The target was a PRC-barrel domain containing protein from Streptomyces, or possibly just one domain of it. The site was a patch of strands and loops rich in charged and polar side chains, and the binder was an antibody Fv.

Target sequence: MITAEDIGCQVEDQEGRVGILRAVIRDYEDPAEAPGERRKRPTAFLRAEGGGTEWLVPPEHVRRAP

Starting Fv: VH: QVQLVQSGAEVKKPGSSVKVSCKASGGSSRTQRFSWVRQAPGQGLEWMGWINLKLGTTNYAQKFQGRVIITADESSNTAYMELNSLKSEDTAVYYCAKPVIDSSSGGSGGGLPSIYIWGQGTMVTVSS VL: DIVLTQTPLSLPVSLGDQASISCRSSQSLLDSYGYNNLHWYLQKPGQSPKLLIYKASNRFSGVPDRFSGSGSGTDFTLKISRVEAEDLGVYFCSQTSFDFSMTFGAGTKLELK

In silico complex, binder last:
């Protein structure tokens, strides 16, 4: 299971997207959700090597690449 | 739209090997995984393993560990599945399948769609 | 390891009938984001599987609204409100999210009579 110790490492999500782990936030609140409906949930932040848009996934769906 | 095109049907003798190819073309996808799934006549779907095209890493179903070799050529966006020591019970249609990202799921922090597209299948017949 | 159990394995119907197919997972497919990571495919005779429903209840593009999915955690259902001839074939549930592998149910054959 990935943790904050894996930040900066190459990782793979459950769909086989490859990226660099940029952050793991245990109690992330998505600002796009309405203020009364925001949920705290563990979130991994991935970004493609060489740049591009970050994507967010549950940490249980991410593993460190060898 | 991503499409998967597989190599043609094969007839093999027991004890030989087969290598099936799967090329992804069209569309744009950030997913790197190719999965191999087979289906014997009248039977269900049986996952064999996958490869991450970019990483070269594999994961094999325990039943096929030691007999299946999945490889890839990143430059041609092609995955290969080789099954060794063929037996008559290996007669099946062999499919490749690839996850795709549904661009219509635009919420921030949302879950990923686990949508797979499938190749047309490759019939492999093992008979003497 | 995750096991998906489908019932029934064979479902004889008349055209126009409602059909209901169950899939039970040996462990919860609900993730920490609240998504149920269970998917449904239809395989028509001589064809590769085609996606119908993803994440328990979302119809894939082009799938008629007579198909609906429901359920959460370990128990999932696919319903067809009015079966048409093009709906005949084998239905599979699957998961791909929790063990970095693919798991399939044994399939449910939807057939006439």
């Amino acid at each position: 299971m990935i943790t904050a110790e894996d930040i900066g490492c190459q990782v793979e999500d459950q769909e086989g997207r490859v990226g660099i782990l940029r952050a793991v936030i245990r109690d992330y609140e998505d600002p796009a959700e309405a203020p009364g409906e925001r949920r705290k949930r563990p979130t991994a932040f991935l970004r493609a090597e060489g740049g591009g848009t970050e994507w967010l996934v549950p940490p249980e769906h991410v593993r460190r690449a060898p | 739209q991503v499409q998967l095109v597989q190599s043609g049907a094969e007839v093999k003798k027991p004890g030989s090997s087969v290598k099936v190819s799967c090329k992804a073309s069209g569309g744009s996808s950030r997913t790197q995984r190719f999965s191999w799934v087979r289906q014997a006549p009248g039977q269900g779907l049986e996952w064999m393993g996958w490869i991450n095209l970019k990483l070269g890493t594999t994961n094999y179903a325990q039943k096929f560990q030691g007999r299946v070799i999945i490889t890839a050529d990143e430059s041609s966006n092609t995955a290969y599945m080789e099954l060794n020591s063929l037996k008559s019970e290996d007669t099946a249609v062999y499919y490749c399948a690839k996850p795709v990202i549904d661009s219509s799921s635009g919420g921030s922090g949302g879950g990923l769609p686990s949508i797979y597209i499938w190749g047309q299948g490759t019939m492999v017949t093992v008979s003497s | 390891d995750i096991v998906l159990t489908q019932t029934p394995l064979s479902l004889p119907v008349s055209l126009g009938d409602q059909a209901s197919i169950s899939c039970r997972s040996s462990q919860s497919l609900l993730d920490s984001y609240g998504y149920n990571n269970l998917h449904w495919y239809l395989q028509k005779p001589g064809q590769s599987p085609k996606l119908l429903i993803y994440k328990a209840s979302n119809r894939f593009s082009g799938v008629p609204d007579r198909f609906s999915g429901s359920g959460s955690g370990t128990d999932f259902t696919l319903k067809i409100s009015r079966v048409e001839a093009e709906d005949l074939g084998v239905y599979f549930c699957s998961q791909t999210s929790f063990d970095f592998s693919m798991t399939f149910g044994a399939g449910t054959k939807l057939e006439l009579k």

All structures and binding effects here were computed, and none was measured. Residues are numbered sequentially along each chain, without an antibody numbering scheme. Each design was built on the best one so far, the parent, and compared with it.

The first design combined light N37Q and light F100M. Light N37 only grazed target H61, while light F100 lay against target D13, Q14, H61, V62 and R63. Predicted binding was reduced, and the swaps were dropped. No reliable pose emerged. A flexible methionine may have filled that surface less well than a flat ring, but neither swap was tested alone.

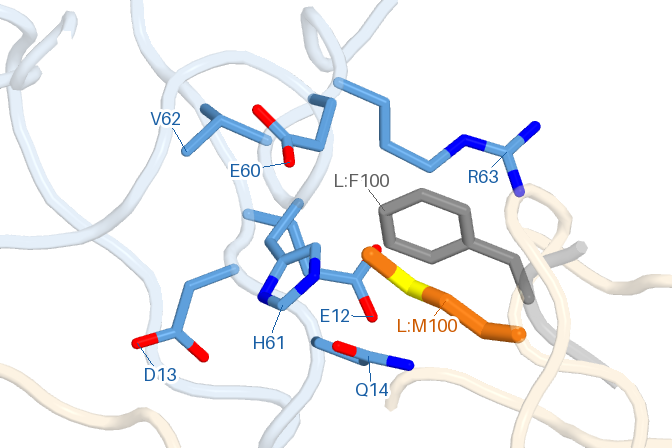
Light F100M near target D13, Q14, H61, V62 and R63, with the old side chain gray, the new one orange and the target blue. Each close-up shows one of several predicted models, with close polar atoms joined by dashes; the text goes by what most predictions agree on, which may be fewer bonds.

Next came heavy R33S with heavy P113L. Heavy R33 formed a salt bridge with target E12 and hydrogen-bonded to the backbone of target D13 and Q14, whereas heavy P113 hardly reached target E15. The pair was predicted to diminish binding sharply and was discarded. The model could not place this Fv with confidence. Serine lacks arginine's charge and reach, and leucine may have been unwelcome beside a carboxylate.

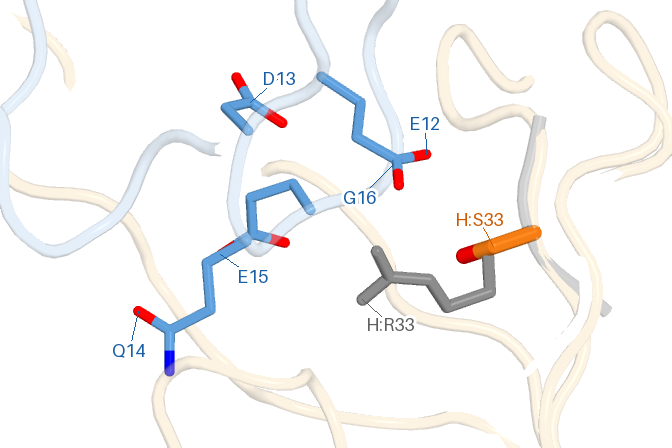
Heavy R33S beside target E12 through G16.

Heavy P113S and light N37Y changed residues at the fringes of target E15 and H61, respectively. This design outperformed in silico and became the parent. Heavy S113 hydrogen-bonded to target E15 through both backbone and side chain, although heavy S114 lost its own bond there, and light Y37 packed against target H61. Serine offers an NH and a hydroxyl that proline lacks, and a ring suits a histidine neighbor, so either swap could have helped.

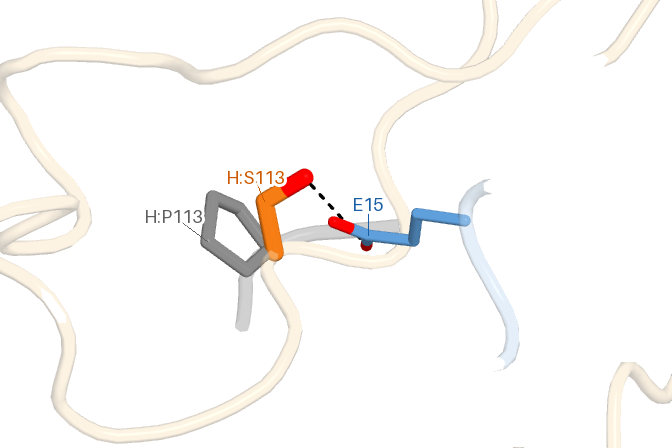
Heavy P113S next to target E15.

Heavy L112A, light D31T and light F100K went in together. Heavy L112 touched target Q14, E15, V57 and H61, light D31 hydrogen-bonded to target H61, and light F100 still covered its original patch. The result was expected to be a much weaker binder, so the parent stayed. Heavy A112 reached only target E15, light T31 lost the hydrogen bond, and light K100 made no lasting contact. Stripping two hydrophobic side chains and a polar bond from around target H61 probably added up.

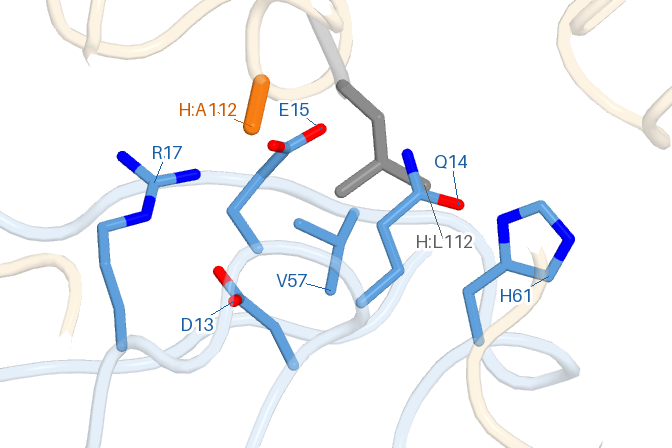
Heavy L112A among target Q14, E15, V57 and H61.

The following design carried heavy R30T, heavy T31Y and light F100Y. Heavy R30 had rested on target R17, heavy T31 on target E15 and R17, and light F100 on the patch around target Q14 and R63. Predicted binding was essentially unchanged, and nothing was kept. Heavy T30 largely let go, heavy Y31 added a hydrogen bond to target R17, and light Y100 traded some packing for hydrogen bonds. Gains and losses may have canceled.

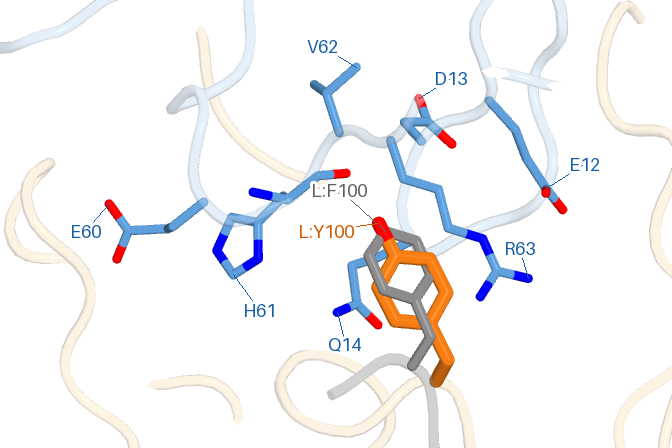
Light F100Y with target E12 to Q14 and E60 to R63.

Light Y33W was tried alone. The tyrosine packed against target R41 and P58 and hydrogen-bonded to target R41 and T43. The swap was predicted to boost binding and was carried forward. Tryptophan spread across target R41, T43, L56, V57 and P58, with hydrogen bonds to target R39 and the backbone of target P42. The larger ring likely covered this partly hydrophobic surface better while still offering a donor.

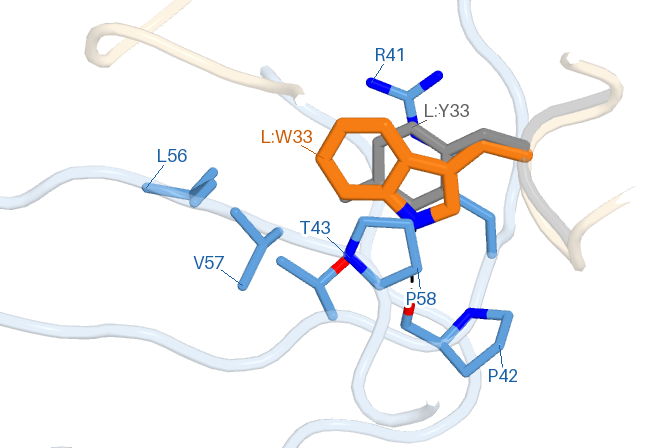
Light Y33W against target R41 to T43 and L56 to P58.

Then came heavy Q32N, heavy G110R and light S101T. Heavy Q32 paired backbone to backbone with target G16, while heavy G110 and light S101 merely brushed target L56 and Q14, respectively. The set was predicted to be helpful and formed the new parent. Heavy N32 bonded to the backbone of both target E15 and G16, heavy R110 made a salt bridge with target D30, and light T101 remained peripheral. The charge pair and extra backbone bonding were both plausible contributors.

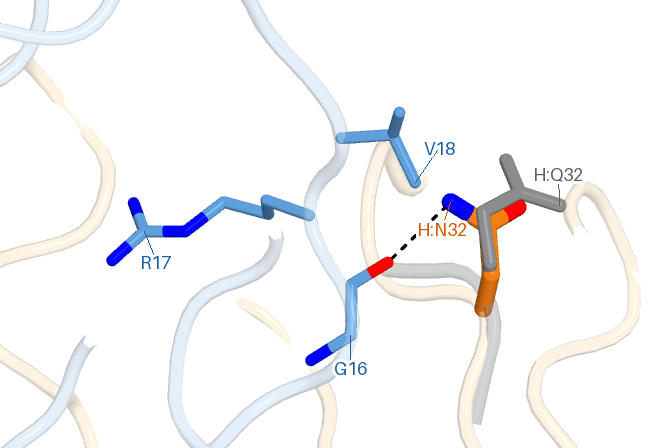
Heavy Q32N beside target G16, R17 and V18.

Heavy P99L was combined with light Y35R and light Y37F. Heavy P99 sat against target E15, light Y35 skimmed target R39, and light Y37 leaned on target H61. This design underperformed badly in silico and was set aside. The swapped positions made broadly similar contacts, but heavy N32, G109 and G111 lost backbone hydrogen bonds to target E15, L56 and R17, respectively. Removing the proline may have reshaped CDR-H3, though the light swaps could not be excluded.

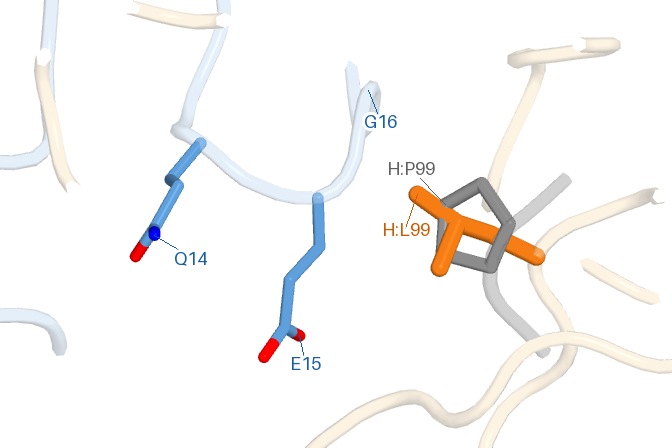
Heavy P99L near target Q14, E15 and G16.

Light F100Y returned on its own, replacing the ring that spanned target D13, Q14 and H61 to R63. It was predicted to be harmless but no better, so phenylalanine stayed. Tyrosine packed on target Q14 and R63 and hydrogen-bonded to the backbone of target H61 and V62. Since methionine and lysine had appeared only in designs predicted to be weaker, the ring seemed to matter more than the hydroxyl.

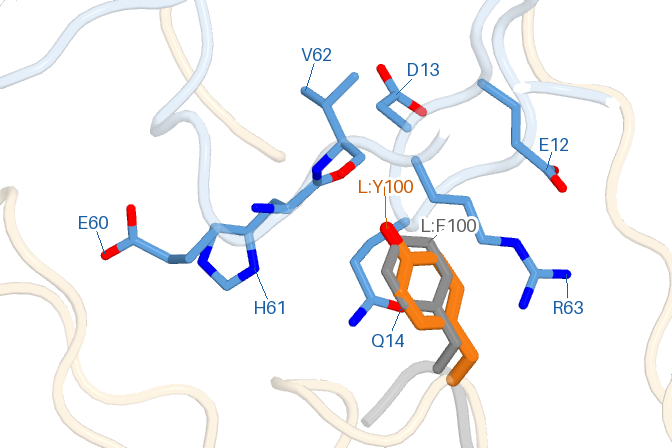
Light F100Y between target E12 to Q14 and E60 to R63.

Heavy R33K, at the salt bridge to target E12, was paired with light G34L, at the edge of target R39. Predicted binding held level, and the parent was retained. Heavy K33 lost the bridge but still bonded to the backbone of target Q14, and light L34 gained packing on target R39. The bridge thus looked dispensable here. A long, positive side chain near this acidic stretch may have sufficed, or the leucine may have compensated.

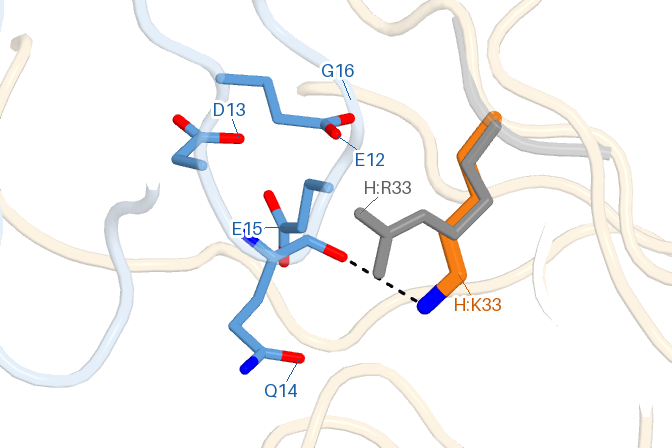
Heavy R33K alongside target E12 through G16.

Another design joined heavy N32T to light G34W. Heavy N32 bonded to the backbone of target E15 and G16, and light G34 scarcely met target R39. The two performed on a par with the parent in silico and were not adopted. Heavy T32 kept only a bond to target G16. Light W34 packed on target R39 and R41, but light W33 lost its bond to target R39, so the added bulk perhaps just redistributed contacts.

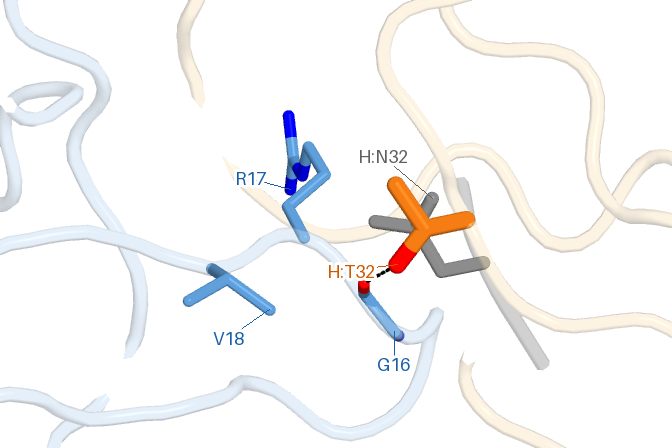
Heavy N32T near target G16, R17 and V18.

Light S32N, Y35P and T96H were made together. Light S32 touched target P42 and hydrogen-bonded to target E60, while light Y35 and T96 had only glancing contact with target R39 and Q14, respectively. The combination was predicted to be harmful and was dropped. Light N32 preserved the serine's contacts and light H96 stayed marginal, but light P35 lost touch and light Y37 came off target H61. Proline may have distorted CDR-L1. Both designs that replaced light Y35 underperformed, hinting at a structural role.

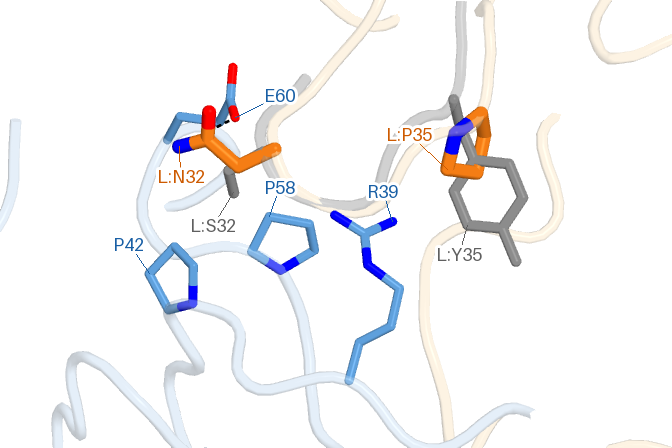
Light S32N and Y35P with target R39, P42, P58 and E60.

Light S97G removed a side chain from a residue whose backbone hydrogen-bonded to target Q14. Predicted binding was about the same, and serine stayed. Glycine kept that bond and added one to target H61, consistent with a position that worked through its main chain.

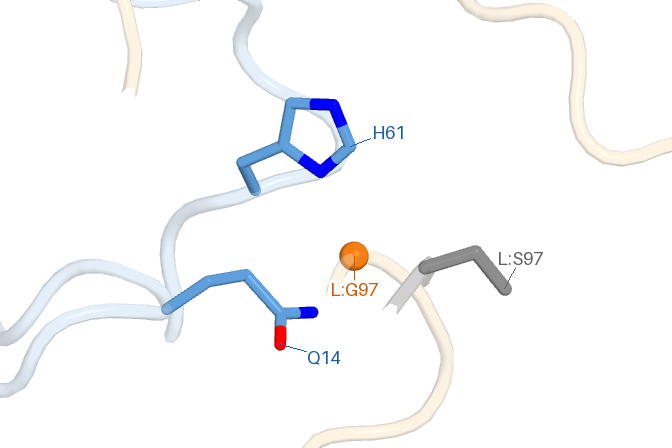
Light S97G next to target Q14 and H61.

Heavy R30T was revisited with heavy Y116I. Heavy R30 lay against target R17, and heavy Y116 only just reached target Q14. The pair was predicted to be neutral and was not kept. Both new residues made little or no contact, suggesting that neither original side chain contributed much.

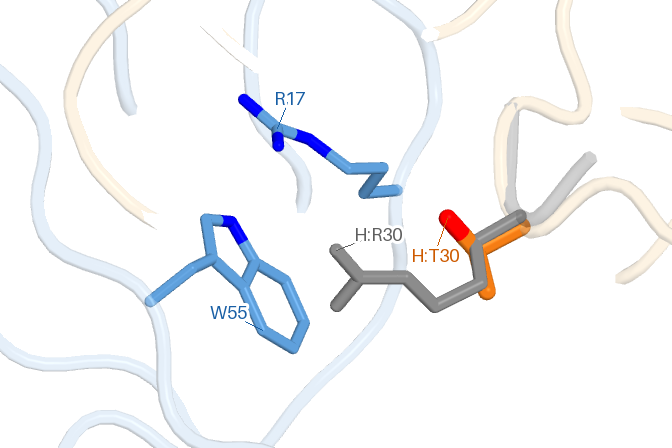
Heavy R30T near target R17 and W55.

Heavy T31G, T57S and G106S altered a contact with target E15 and R17, a contact with target P66, and a faint one with target R17, respectively. Predicted binding was again unchanged, leaving the parent in place. Heavy G31 mostly withdrew, heavy S57 still met target P66, and heavy S106 made no stable contact. These positions appeared tolerant.

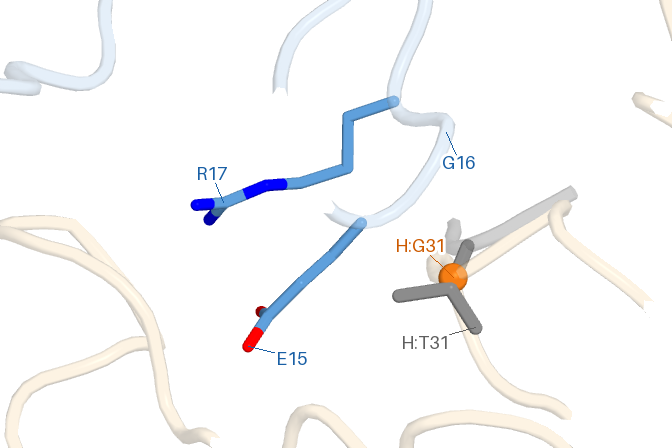
Heavy T31G beside target E15, G16 and R17.

The best design overall carried heavy Q32N, G110R and P113S with light Y33W, N37Y and S101T. It had a confidently modelled interface and was expected to be a much stronger binder than the starting Fv.

Final Fv: VH: QVQLVQSGAEVKKPGSSVKVSCKASGGSSRTNRFSWVRQAPGQGLEWMGWINLKLGTTNYAQKFQGRVIITADESSNTAYMELNSLKSEDTAVYYCAKPVIDSSSGGSGRGLSSIYIWGQGTMVTVSS VL: DIVLTQTPLSLPVSLGDQASISCRSSQSLLDSWGYNYLHWYLQKPGQSPKLLIYKASNRFSGVPDRFSGSGSGTDFTLKISRVEAEDLGVYFCSQTSFDFTMTFGAGTKLELK

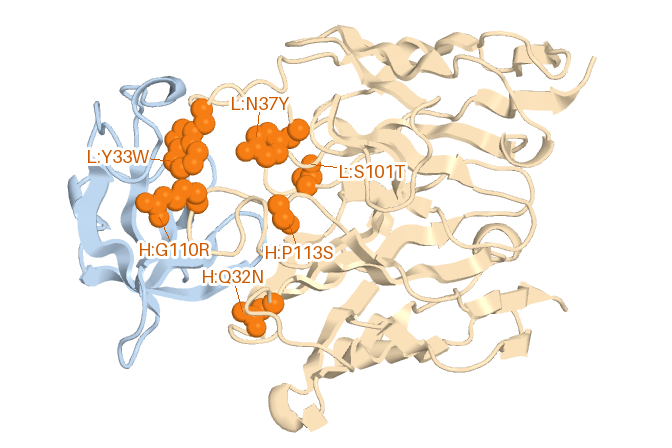
The final complex, with the target pale blue, the Fv pale orange and side chains that differ from the start as orange spheres.

For this target, the predictions favored hydrogen bonding along target E12 to G16: a long, positive side chain at heavy 33, a small donor at heavy 113, and a polar residue at heavy 32. They also favored arginine at heavy 110, facing target D30. Tryptophan at light 33, covering target R41, T43 and L56 to P58, was the only swap predicted to help in isolation. Around target Q14 and H61, the preferred arrangement had an aromatic ring at light 100, tyrosine at light 37, leucine at heavy 112 and aspartate at light 31.

With the caveat that these swaps came in groups, the predictions argued against shrinking heavy R33 or L112, removing the ring at light 100, putting leucine at heavy 113, or replacing heavy P99 or light Y35. Extra bulk at light 34 and changes at the rim, such as heavy 30, 31 and 57, brought no predicted gain.